The starting design is a 72-residue minibinder with three helices, modelled against RNA polymerase subunit sigma-70 from an unclassified Streptomyces (the sequence may cover just one domain). All structures and outcomes here, including every judgment about binding, come from calculation rather than experiment.

Target: MATGDDDGLLAVLDPDVMARSGAAVTTGAAAVARGASSYAHLAAAARPALVDGATGLVVLVDGRVERALAFTFVGGGRIALIDVTSDPGRLSQLNVTLPWFRN

Starting design: MDEEEKERAKTILRFKFERLWELAKRNKTRSARRYFRSELRDLRRIYAENFPDDDDLSLINVMYFLYPALDD

The predicted pose of the binder on its target:
Amino acid sequence: MATGDDDGLLAVLDPDVMARSGAAVTTGAAAVARGASSYAHLAAAARPALVDGATGLVVLVDGRVERALAFTFVGGGRIALIDVTSDPGRLSQLNVTLPWFRN
Amino acid sequence: MDEEEKERAKTILRFKFERLWELAKRNKTRSARRYFRSELRDLRRIYAENFPDDDDLSLINVMYFLYPALDD
Repeated sequence: MATGDDDGLLAVLDPDVMARSGAAVTTGAAAVARGASSYAHLAAAARPALVDGATGLVVLVDGRVERALAFTFVGGGRIALIDVTSDPGRLSQLNVTLPWFRN
Repeated sequence: MDEEEKERAKTILRFKFERLWELAKRNKTRSARRYFRSELRDLRRIYAENFPDDDDLSLINVMYFLYPALDD
């Protein structure tokens, strides 16, 4: 709500969206949008990906996946759940494919 | 709208979205970012309104989620 990008992110987040990272949970579109802004410095390293077959994001550092976000969607492709994986052991078990629009 | 017309419309919108995204990555001035953000928002809205059940909408929404992260 307080960020300058609230209108944009609120259009793609379910009002009751939940973001999970280990034991940490953030609930609600405004709270999740604020959390996304705190990761803005990683934008250059983030890429769209399929994470275990689901549309998501990966953060690449030196060609290695250092973080993965798996997304669960509701109607209109709105994001309802974001599962953040940062543990190297769990990351090595994810099936990651890097889709992108064709030119 | 028949299926061929729908697919053509989707292809045009996806191409415009991708092209504009690539321009936004290259042009990081505040005024350019406001322009691109507004244009990307409008393209996403048009896609969502016309093709709400299309699988590519999820990818467009994820890409749109990334846009604020280009602000460093």

The binder lays its third helix along a largely nonpolar surface. Its Val62 rests against target Thr55, Leu57, Phe71 and Phe73, and its Phe65 sits among target side chains including Leu9, Leu13 and Ile79. Binder Asn61 hydrogen bonds to the backbone of target Gly76 and Gly77, while the first helix reaches target Phe101.

Each variant makes a few edits to the baseline, the best design so far, and is compared with it.

## Variant 1: positions 37 and 72

Arg37→Gln with Asp72→Gln is computed to be about neutral. Position 37, in the second helix, has no lasting contact with either side chain. At the C-terminus, Gln72 settles against target Ala40, which aspartate only grazed, but this brings no clear gain. The baseline stands.

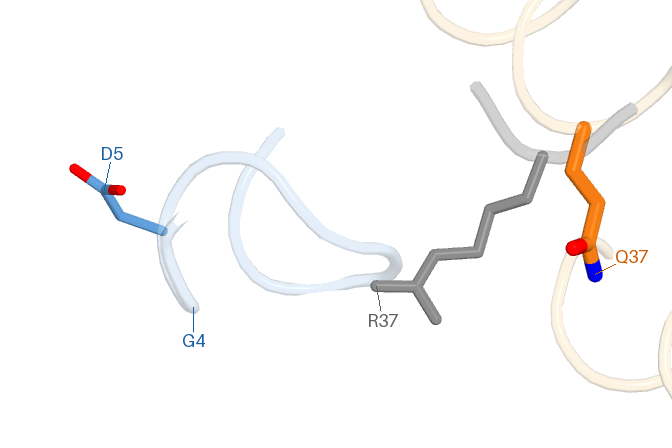
Arg37→Gln near target Gly4 and Asp5, with the old side chain in gray, the new one in orange and target residues in blue. These views use one predicted model apiece and draw its polar contacts as dashes; the description keeps to bonds found in a majority of the models.

## Variant 2: positions 64 and 69

Tyr64→Thr and Ala69→Ile, both in the third helix, are together computed to be unfavorable. The smaller threonine keeps target Val12 but loses Gly8, and isoleucine meets target Ala36 instead of Ala40. Binder Arg14 and Leu59 also leave target Phe101, suggesting that the fit shifts well beyond the edited sites. Neither edit is kept.

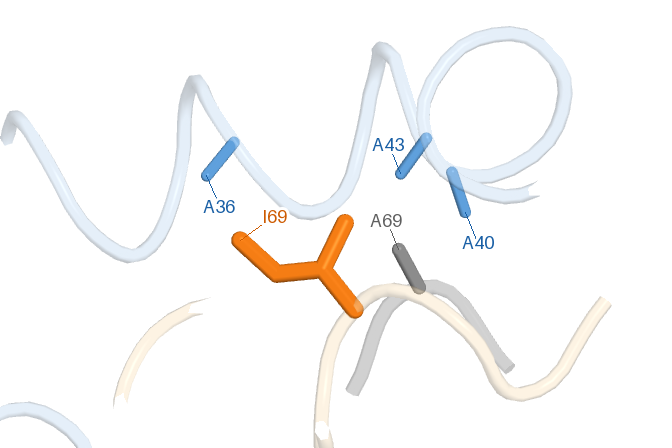
Ala69→Ile with target Ala36, Ala40 and Ala43.

## Variant 3: positions 18, 37 and 69

The combination of Glu18→Lys, Arg37→Lys and Ala69→Leu is computed to be unfavorable and is dropped. Lys18, in the first helix, still lies against target Phe101 despite the reversed charge, and Lys37 only brushes target Asp7. Leu69 moves from target Ala40 to Ala36, while binder Tyr64 loses target Gly8. These small shifts do not identify a cause.

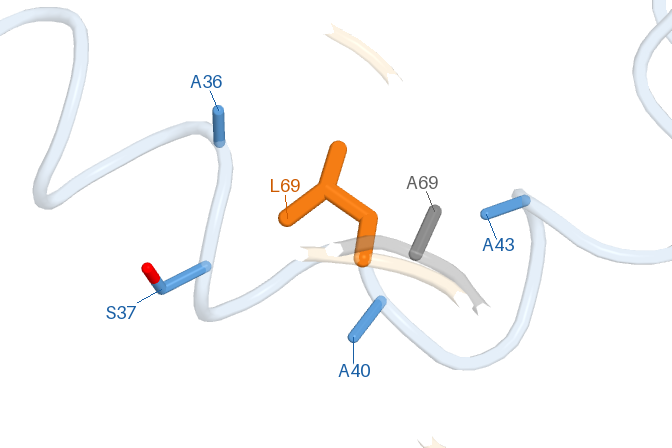
Ala69→Leu with target Ala36, Ser37, Ala40 and Ala43.

## Variant 4: positions 52, 59 and 65

Pro52→Lys, Leu59→Tyr and Phe65→Asp are computed to be strongly unfavorable, and no reliable bound arrangement emerges. In the baseline, which stays, loop residue Pro52 skims target Gly76, Leu59 contacts target Pro48 and Phe101, and Phe65 fills a nonpolar patch. Burying a charge at position 65 is a plausible cause, though a bulkier residue 59 or a looser loop could contribute.

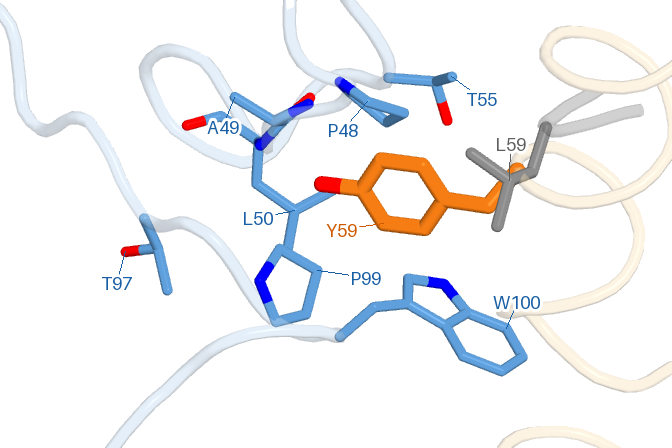
Leu59→Tyr with target residues including Pro48, Thr55, Pro99 and Trp100.

## Variant 5: positions 37 and 69

With Arg37→Tyr and Ala69→Val, the result is computed to be unfavorable. Tyr37 gains a hydrogen bond to the backbone of target Asp7, and binder Arg45 forms a salt bridge with the same residue. However, Val69 loses alanine's contact with target Ala40, and binder Arg14 and Leu59 leave target Phe101. The polar gains apparently fail to repay the lost packing, and the baseline holds.

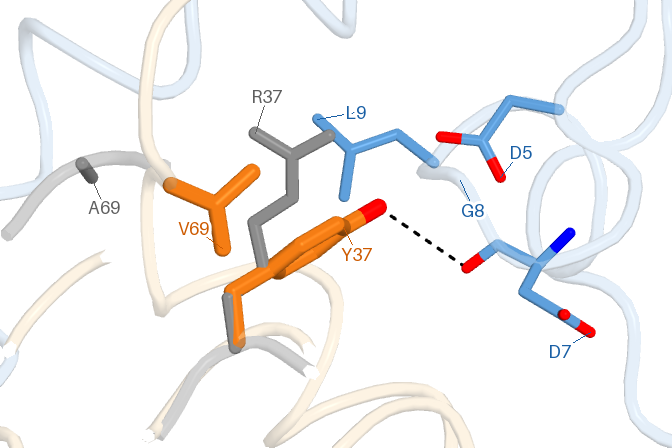
Ala69→Val and Arg37→Tyr with target Asp5, Asp7, Gly8 and Leu9, the old binder overlaid on the new pose.

## Variant 6: positions 14, 66 and 68

Arg14→Lys, Leu66→Ile and Pro68→Val are computed to be strongly favorable. Lys14 retains target Phe101. In the third helix, Ile66 adds target Arg47 and Pro48 to leucine's partners, Ala46 and Leu57, and Val68 covers target Gly8 as well as Leu9. Replacing proline also restores a backbone NH, which may steady the helix.

Elsewhere, binder Trp21 reaches target Pro48, and binder Lys25 and Arg37 hydrogen bond to the backbone of target Ala46 and Asp7, respectively. Binder Val62 and Tyr64 give up some packing. The broader interface probably explains the gain, though no edit can be singled out. All three enter the baseline.

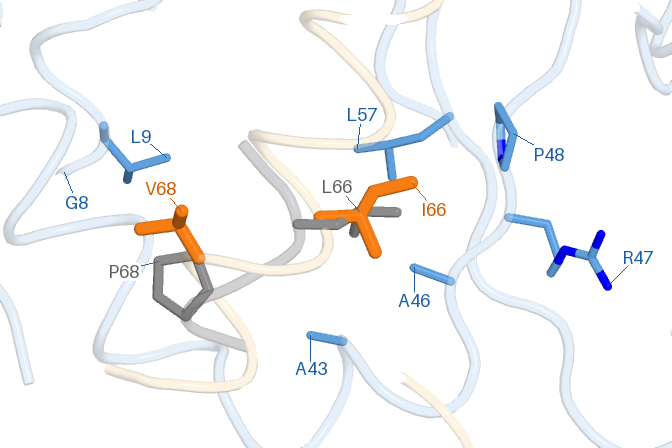
Leu66→Ile and Pro68→Val with target residues including Gly8, Leu9, Ala46, Arg47, Pro48 and Leu57.

## Variant 7: positions 37 and 72

Pairing Arg37→Lys with Asp72→Glu is computed to make little difference. Lysine lies against target Asp7 without arginine's salt bridge or backbone hydrogen bond, and Glu72 loses aspartate's faint contacts. Those interactions seem to count for little here, perhaps because exposed polar groups are nearly as well satisfied by water. The baseline is unchanged.

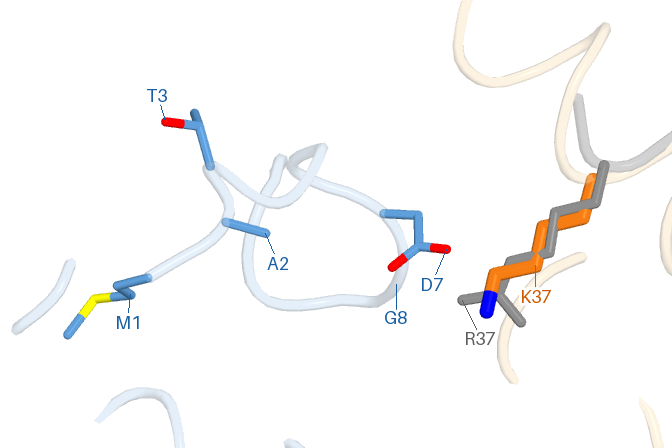
Arg37→Lys with target residues including Thr3, Asp7 and Gly8.

## Variant 8: positions 44, 69 and 71

Arg44→Met, Ala69→Asn and Asp71→Glu are computed to be unfavorable as a set. Met44, in the second helix, preserves the contact with target Val12, and position 71 stays clear of the target. Asn69 puts a polar amide beside an alanine-rich target helix, touching it only lightly. Binder Lys25 and Asn61 lose hydrogen bonds to the target backbone, which may explain the decline. The edits are discarded.

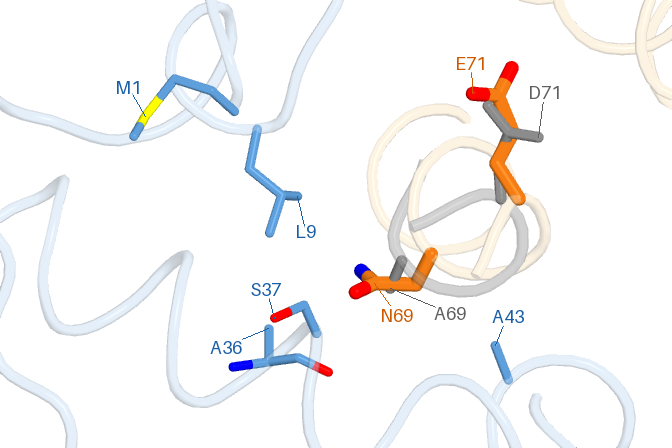
Ala69→Asn and Asp71→Glu with target residues including Leu9, Ala36, Ser37 and Ala43.

## Variant 9: positions 65 and 72

The effect of Phe65→Met with Asp72→Ala is computed to be roughly neutral, so the baseline remains. Methionine holds target Leu9, Phe71 and Ile79 but releases Val12, Leu13 and Leu57, the last of which binder Val62 picks up. Ala72 makes no steady contact. The patch around position 65 appears to need nonpolar bulk more than an aromatic ring.

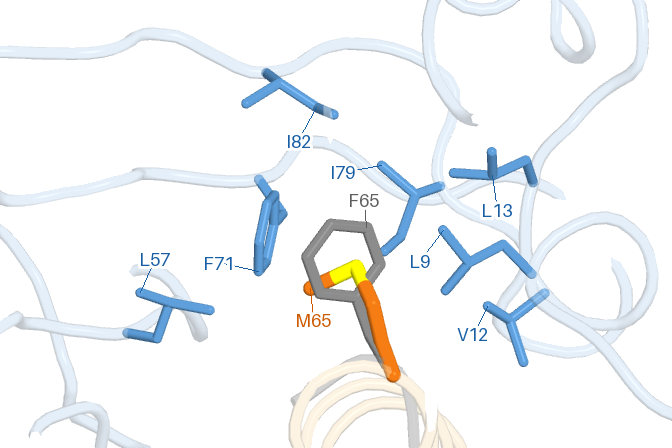
Phe65→Met with target Leu9, Val12, Leu13, Leu57, Phe71, Ile79 and Ile82.

## Variant 10: positions 45, 57 and 72

Arg45→Lys, Leu57→Pro and Asp72→Glu are computed to be strongly unfavorable, leaving no dependable pose, and are rejected. In the baseline, Arg45 in the second helix forms a salt bridge with target Asp6, and binder Leu57 rests on target Gly76. Glu72 was tolerated in variant 7. Proline is the likeliest culprit, since it could distort the early part of the third helix, but Lys45 is not tested separately.

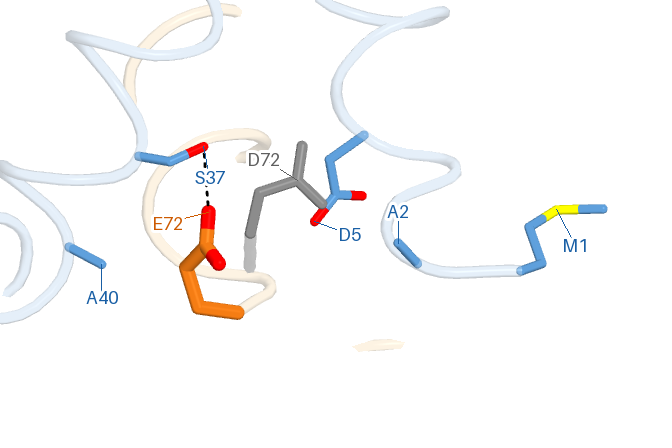
Asp72→Glu with target residues including Met1, Ser37 and Ala40.

## Variant 11: positions 58 and 72

Ser58→Arg with Asp72→Gln is computed to be favorable, and both are carried forward. Arg58, in the third helix, keeps serine's partner, target Phe73, and offers its ring a longer, positively charged side chain. Gln72 turns light touches on target Ser37 and Ala40 into firmer packing. Binder Tyr64 loses a hydrogen bond to target Asp7, and binder Phe65 leaves target Ile79. Gln72 brought no clear gain in variant 1, which hints at Arg58, although the background differs.

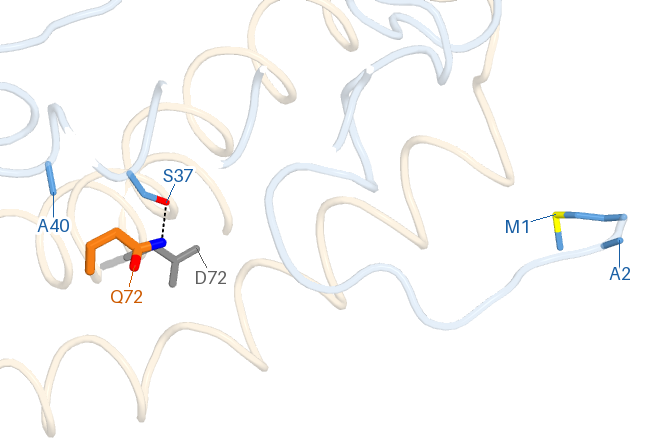
Asp72→Gln with target Met1, Ala2, Ser37 and Ala40.

## Variant 12: positions 45 and 57

Together, Arg45→Glu and Leu57→Phe are computed to be unfavorable. Glu45 gives up a faint contact with target Asp6 and may be repelled by that acidic loop. Phe57 spreads from target Gly76 onto Gly77, while binder Asn61 loses its hydrogen bond to Gly76, possibly because the ring crowds the turn. The baseline is retained.

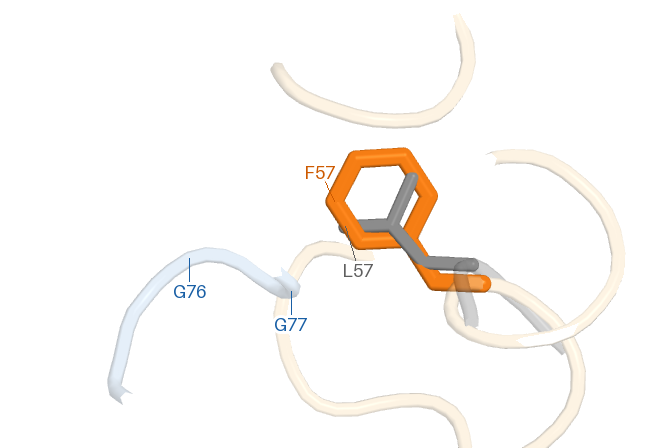
Leu57→Phe with target Gly76 and Gly77.

## Variant 13: positions 49, 55 and 58

Glu49→Tyr, Asp55→Lys and Arg58→Leu are computed to be unfavorable and go no further. Position 49, in the second helix, remains out of contact. Lys55, in the third, loses aspartate's slight touch on target Arg102, whose charge it now shares. Leu58 keeps target Phe73 and adds Gly77, but binder Asn61 again loses its bond to target Gly76. Extra packing by this turn may come at that bond's expense.

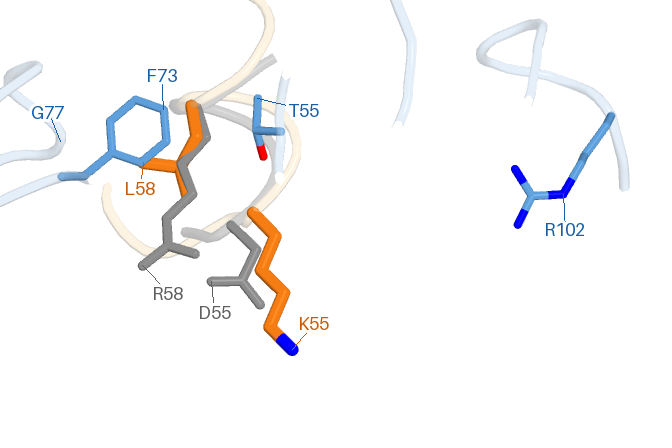
Arg58→Leu and Asp55→Lys with target Thr55, Phe73, Gly77 and Arg102.

## Variant 14: positions 67 and 69

Tyr67→Ile with Ala69→Leu is computed to be favorable and becomes the baseline. Position 67, in the third helix, has no steady target contact before or after. Leu69 reaches target Ala36, whereas alanine merely skimmed Ala40 and Ala43. Binder Tyr64 regains its bond to the backbone of target Asp7, although Phe65 and Gln72 each shed some packing.

Leu69 also reached target Ala36 in the unfavorable variant 3, so that contact alone does not decide the outcome. The accompanying edits, or the earlier replacement of Pro68, may make the difference.

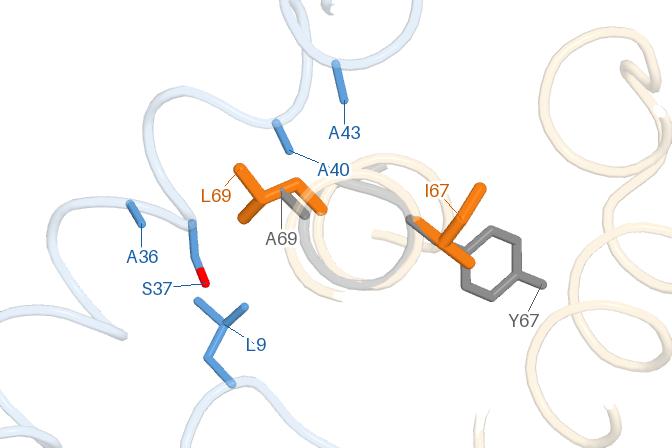
Ala69→Leu and Tyr67→Ile with target Leu9, Ala36, Ser37, Ala40 and Ala43.

## Variant 15: positions 18 and 22

Shortening two first-helix side chains, Glu18→Asp and Glu22→Asp, is computed to be strongly unfavorable. Asp18 still meets target Phe101, and Asp22 loses only a glancing contact with target Trp100. More tellingly, binder Lys25 loses its hydrogen bonds to the backbone of target Ala43, Ala44 and Ala46. Aspartate suits helices less well than glutamate, so the pair may unsettle the helix that positions Lys25. Both glutamates stay.

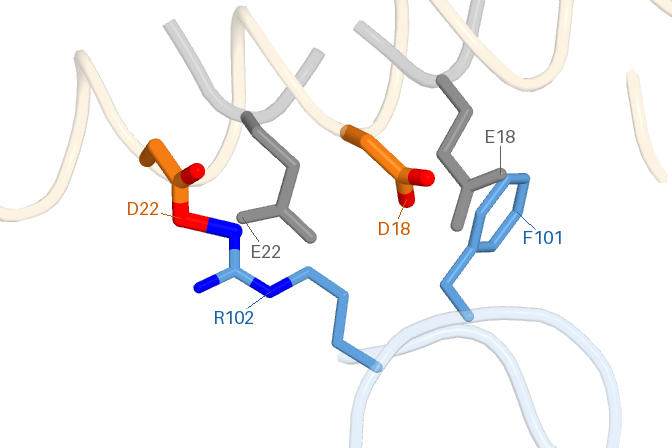
Glu18→Asp and Glu22→Asp with target Phe101 and Arg102, the old binder overlaid on the new pose.

## Variant 16: positions 61 and 66

Asn61→Arg and Ile66→Asn are computed to be unfavorable. Arg61 lies against target Phe73 and Gly77, giving up asparagine's hydrogen bonds to the glycine turn and its contact with target Val12. Asn66 bonds to the backbone of target Ala43 but abandons target Ala46, Arg47 and Pro48. Each edit removes an apparently well-matched interaction, and neither is adopted.

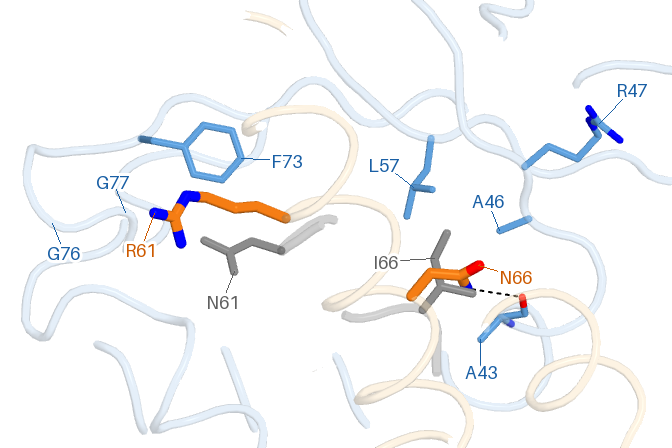
Ile66→Asn and Asn61→Arg with target residues including Ala43, Ala46, Leu57, Phe73, Gly76 and Gly77.

## Variant 17: positions 44 and 59

The pair Arg44→Leu and Leu59→Val is computed to be unfavorable, leaving the baseline in place. Leu44 hardly reaches target Val12, and Val59 exchanges target Pro48 and Phe101 for Pro99 and Trp100. Binder Lys14, Asp56 and Ile60 also lose target Phe101. New contacts with Trp100 seem a poor substitute for enclosing that ring.

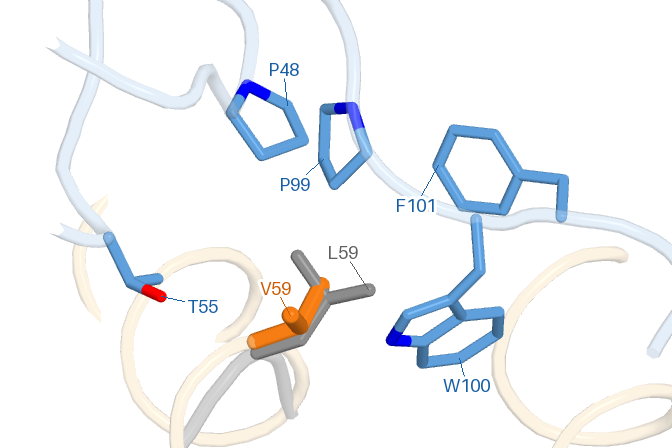
Leu59→Val with target Pro48, Thr55, Pro99, Trp100 and Phe101.

## Variant 18: positions 56 and 64

Asp56→Asn and Tyr64→Phe, both in the third helix, are computed to be strongly unfavorable and are not kept. Asn56 leaves target Phe101 and only grazes Trp100. Phe64 lies against target Asp7 and Val12 but lacks the hydroxyl for tyrosine's hydrogen bond. Binder Lys14 also loses target Phe101, and binder Lys25 loses its bonds to target Ala43 and Ala44. The cost probably reflects this wider rearrangement.

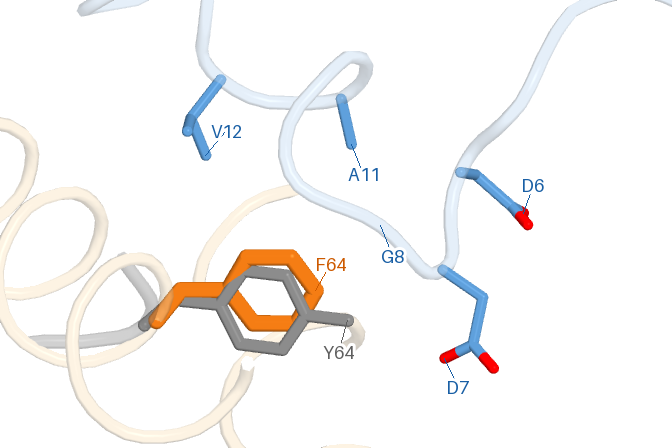
Tyr64→Phe with target Asp6, Asp7, Gly8, Ala11 and Val12.

## The final design

The best design is variant 14, which carries Arg14→Lys, Ser58→Arg, Leu66→Ile, Tyr67→Ile, Pro68→Val, Ala69→Leu and Asp72→Gln. It is computed to be far more favorable than the start, with a confidently predicted interface.

Final design: MDEEEKERAKTILKFKFERLWELAKRNKTRSARRYFRSELRDLRRIYAENFPDDDDLRLINVMYFIIVLLDQ

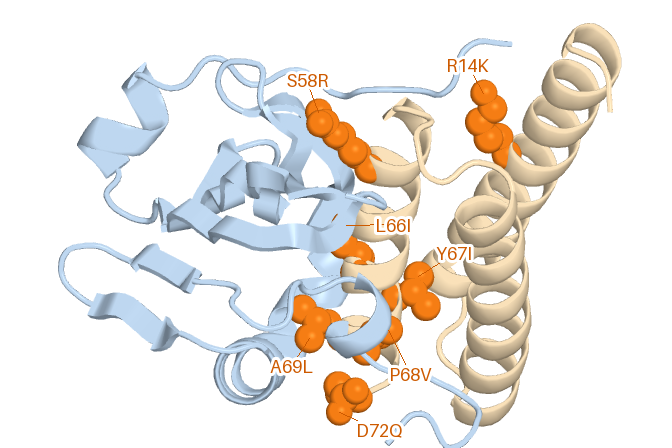
The whole final complex, with the target in pale blue, the binder in pale orange and side chains that differ from the start as orange spheres.

## What this target wants

The predictions favor a binder helix with nonpolar side chains along the target's central surface. That means Leu59 against target Pro48 and Phe101, Val62 against target Phe71 and Phe73, and phenylalanine or methionine at 65 by target Leu9. Further along, they favor Ile66 against target Ala46 to Pro48, Val68 by target Gly8 and Leu9 and, in this setting, Leu69 on target Ala36.

Around that core, the best models use polar groups to engage the target's backbone: Asn61 at Gly76 and Gly77, Lys25 at Ala43, Ala44 and Ala46, and Tyr64 at Asp7. They also place Arg58 against target Phe73 and keep target Phe101 enclosed by the first and third helices. Binder positions 37 and 72 appear more forgiving.

The predictions argue against charged or polar residues at 65 and 66, proline at 57, paired aspartates at 18 and 22, and edits that displace Lys25 or Asn61. Because every edit was tried in combination, these preferences remain inferences about predicted binding.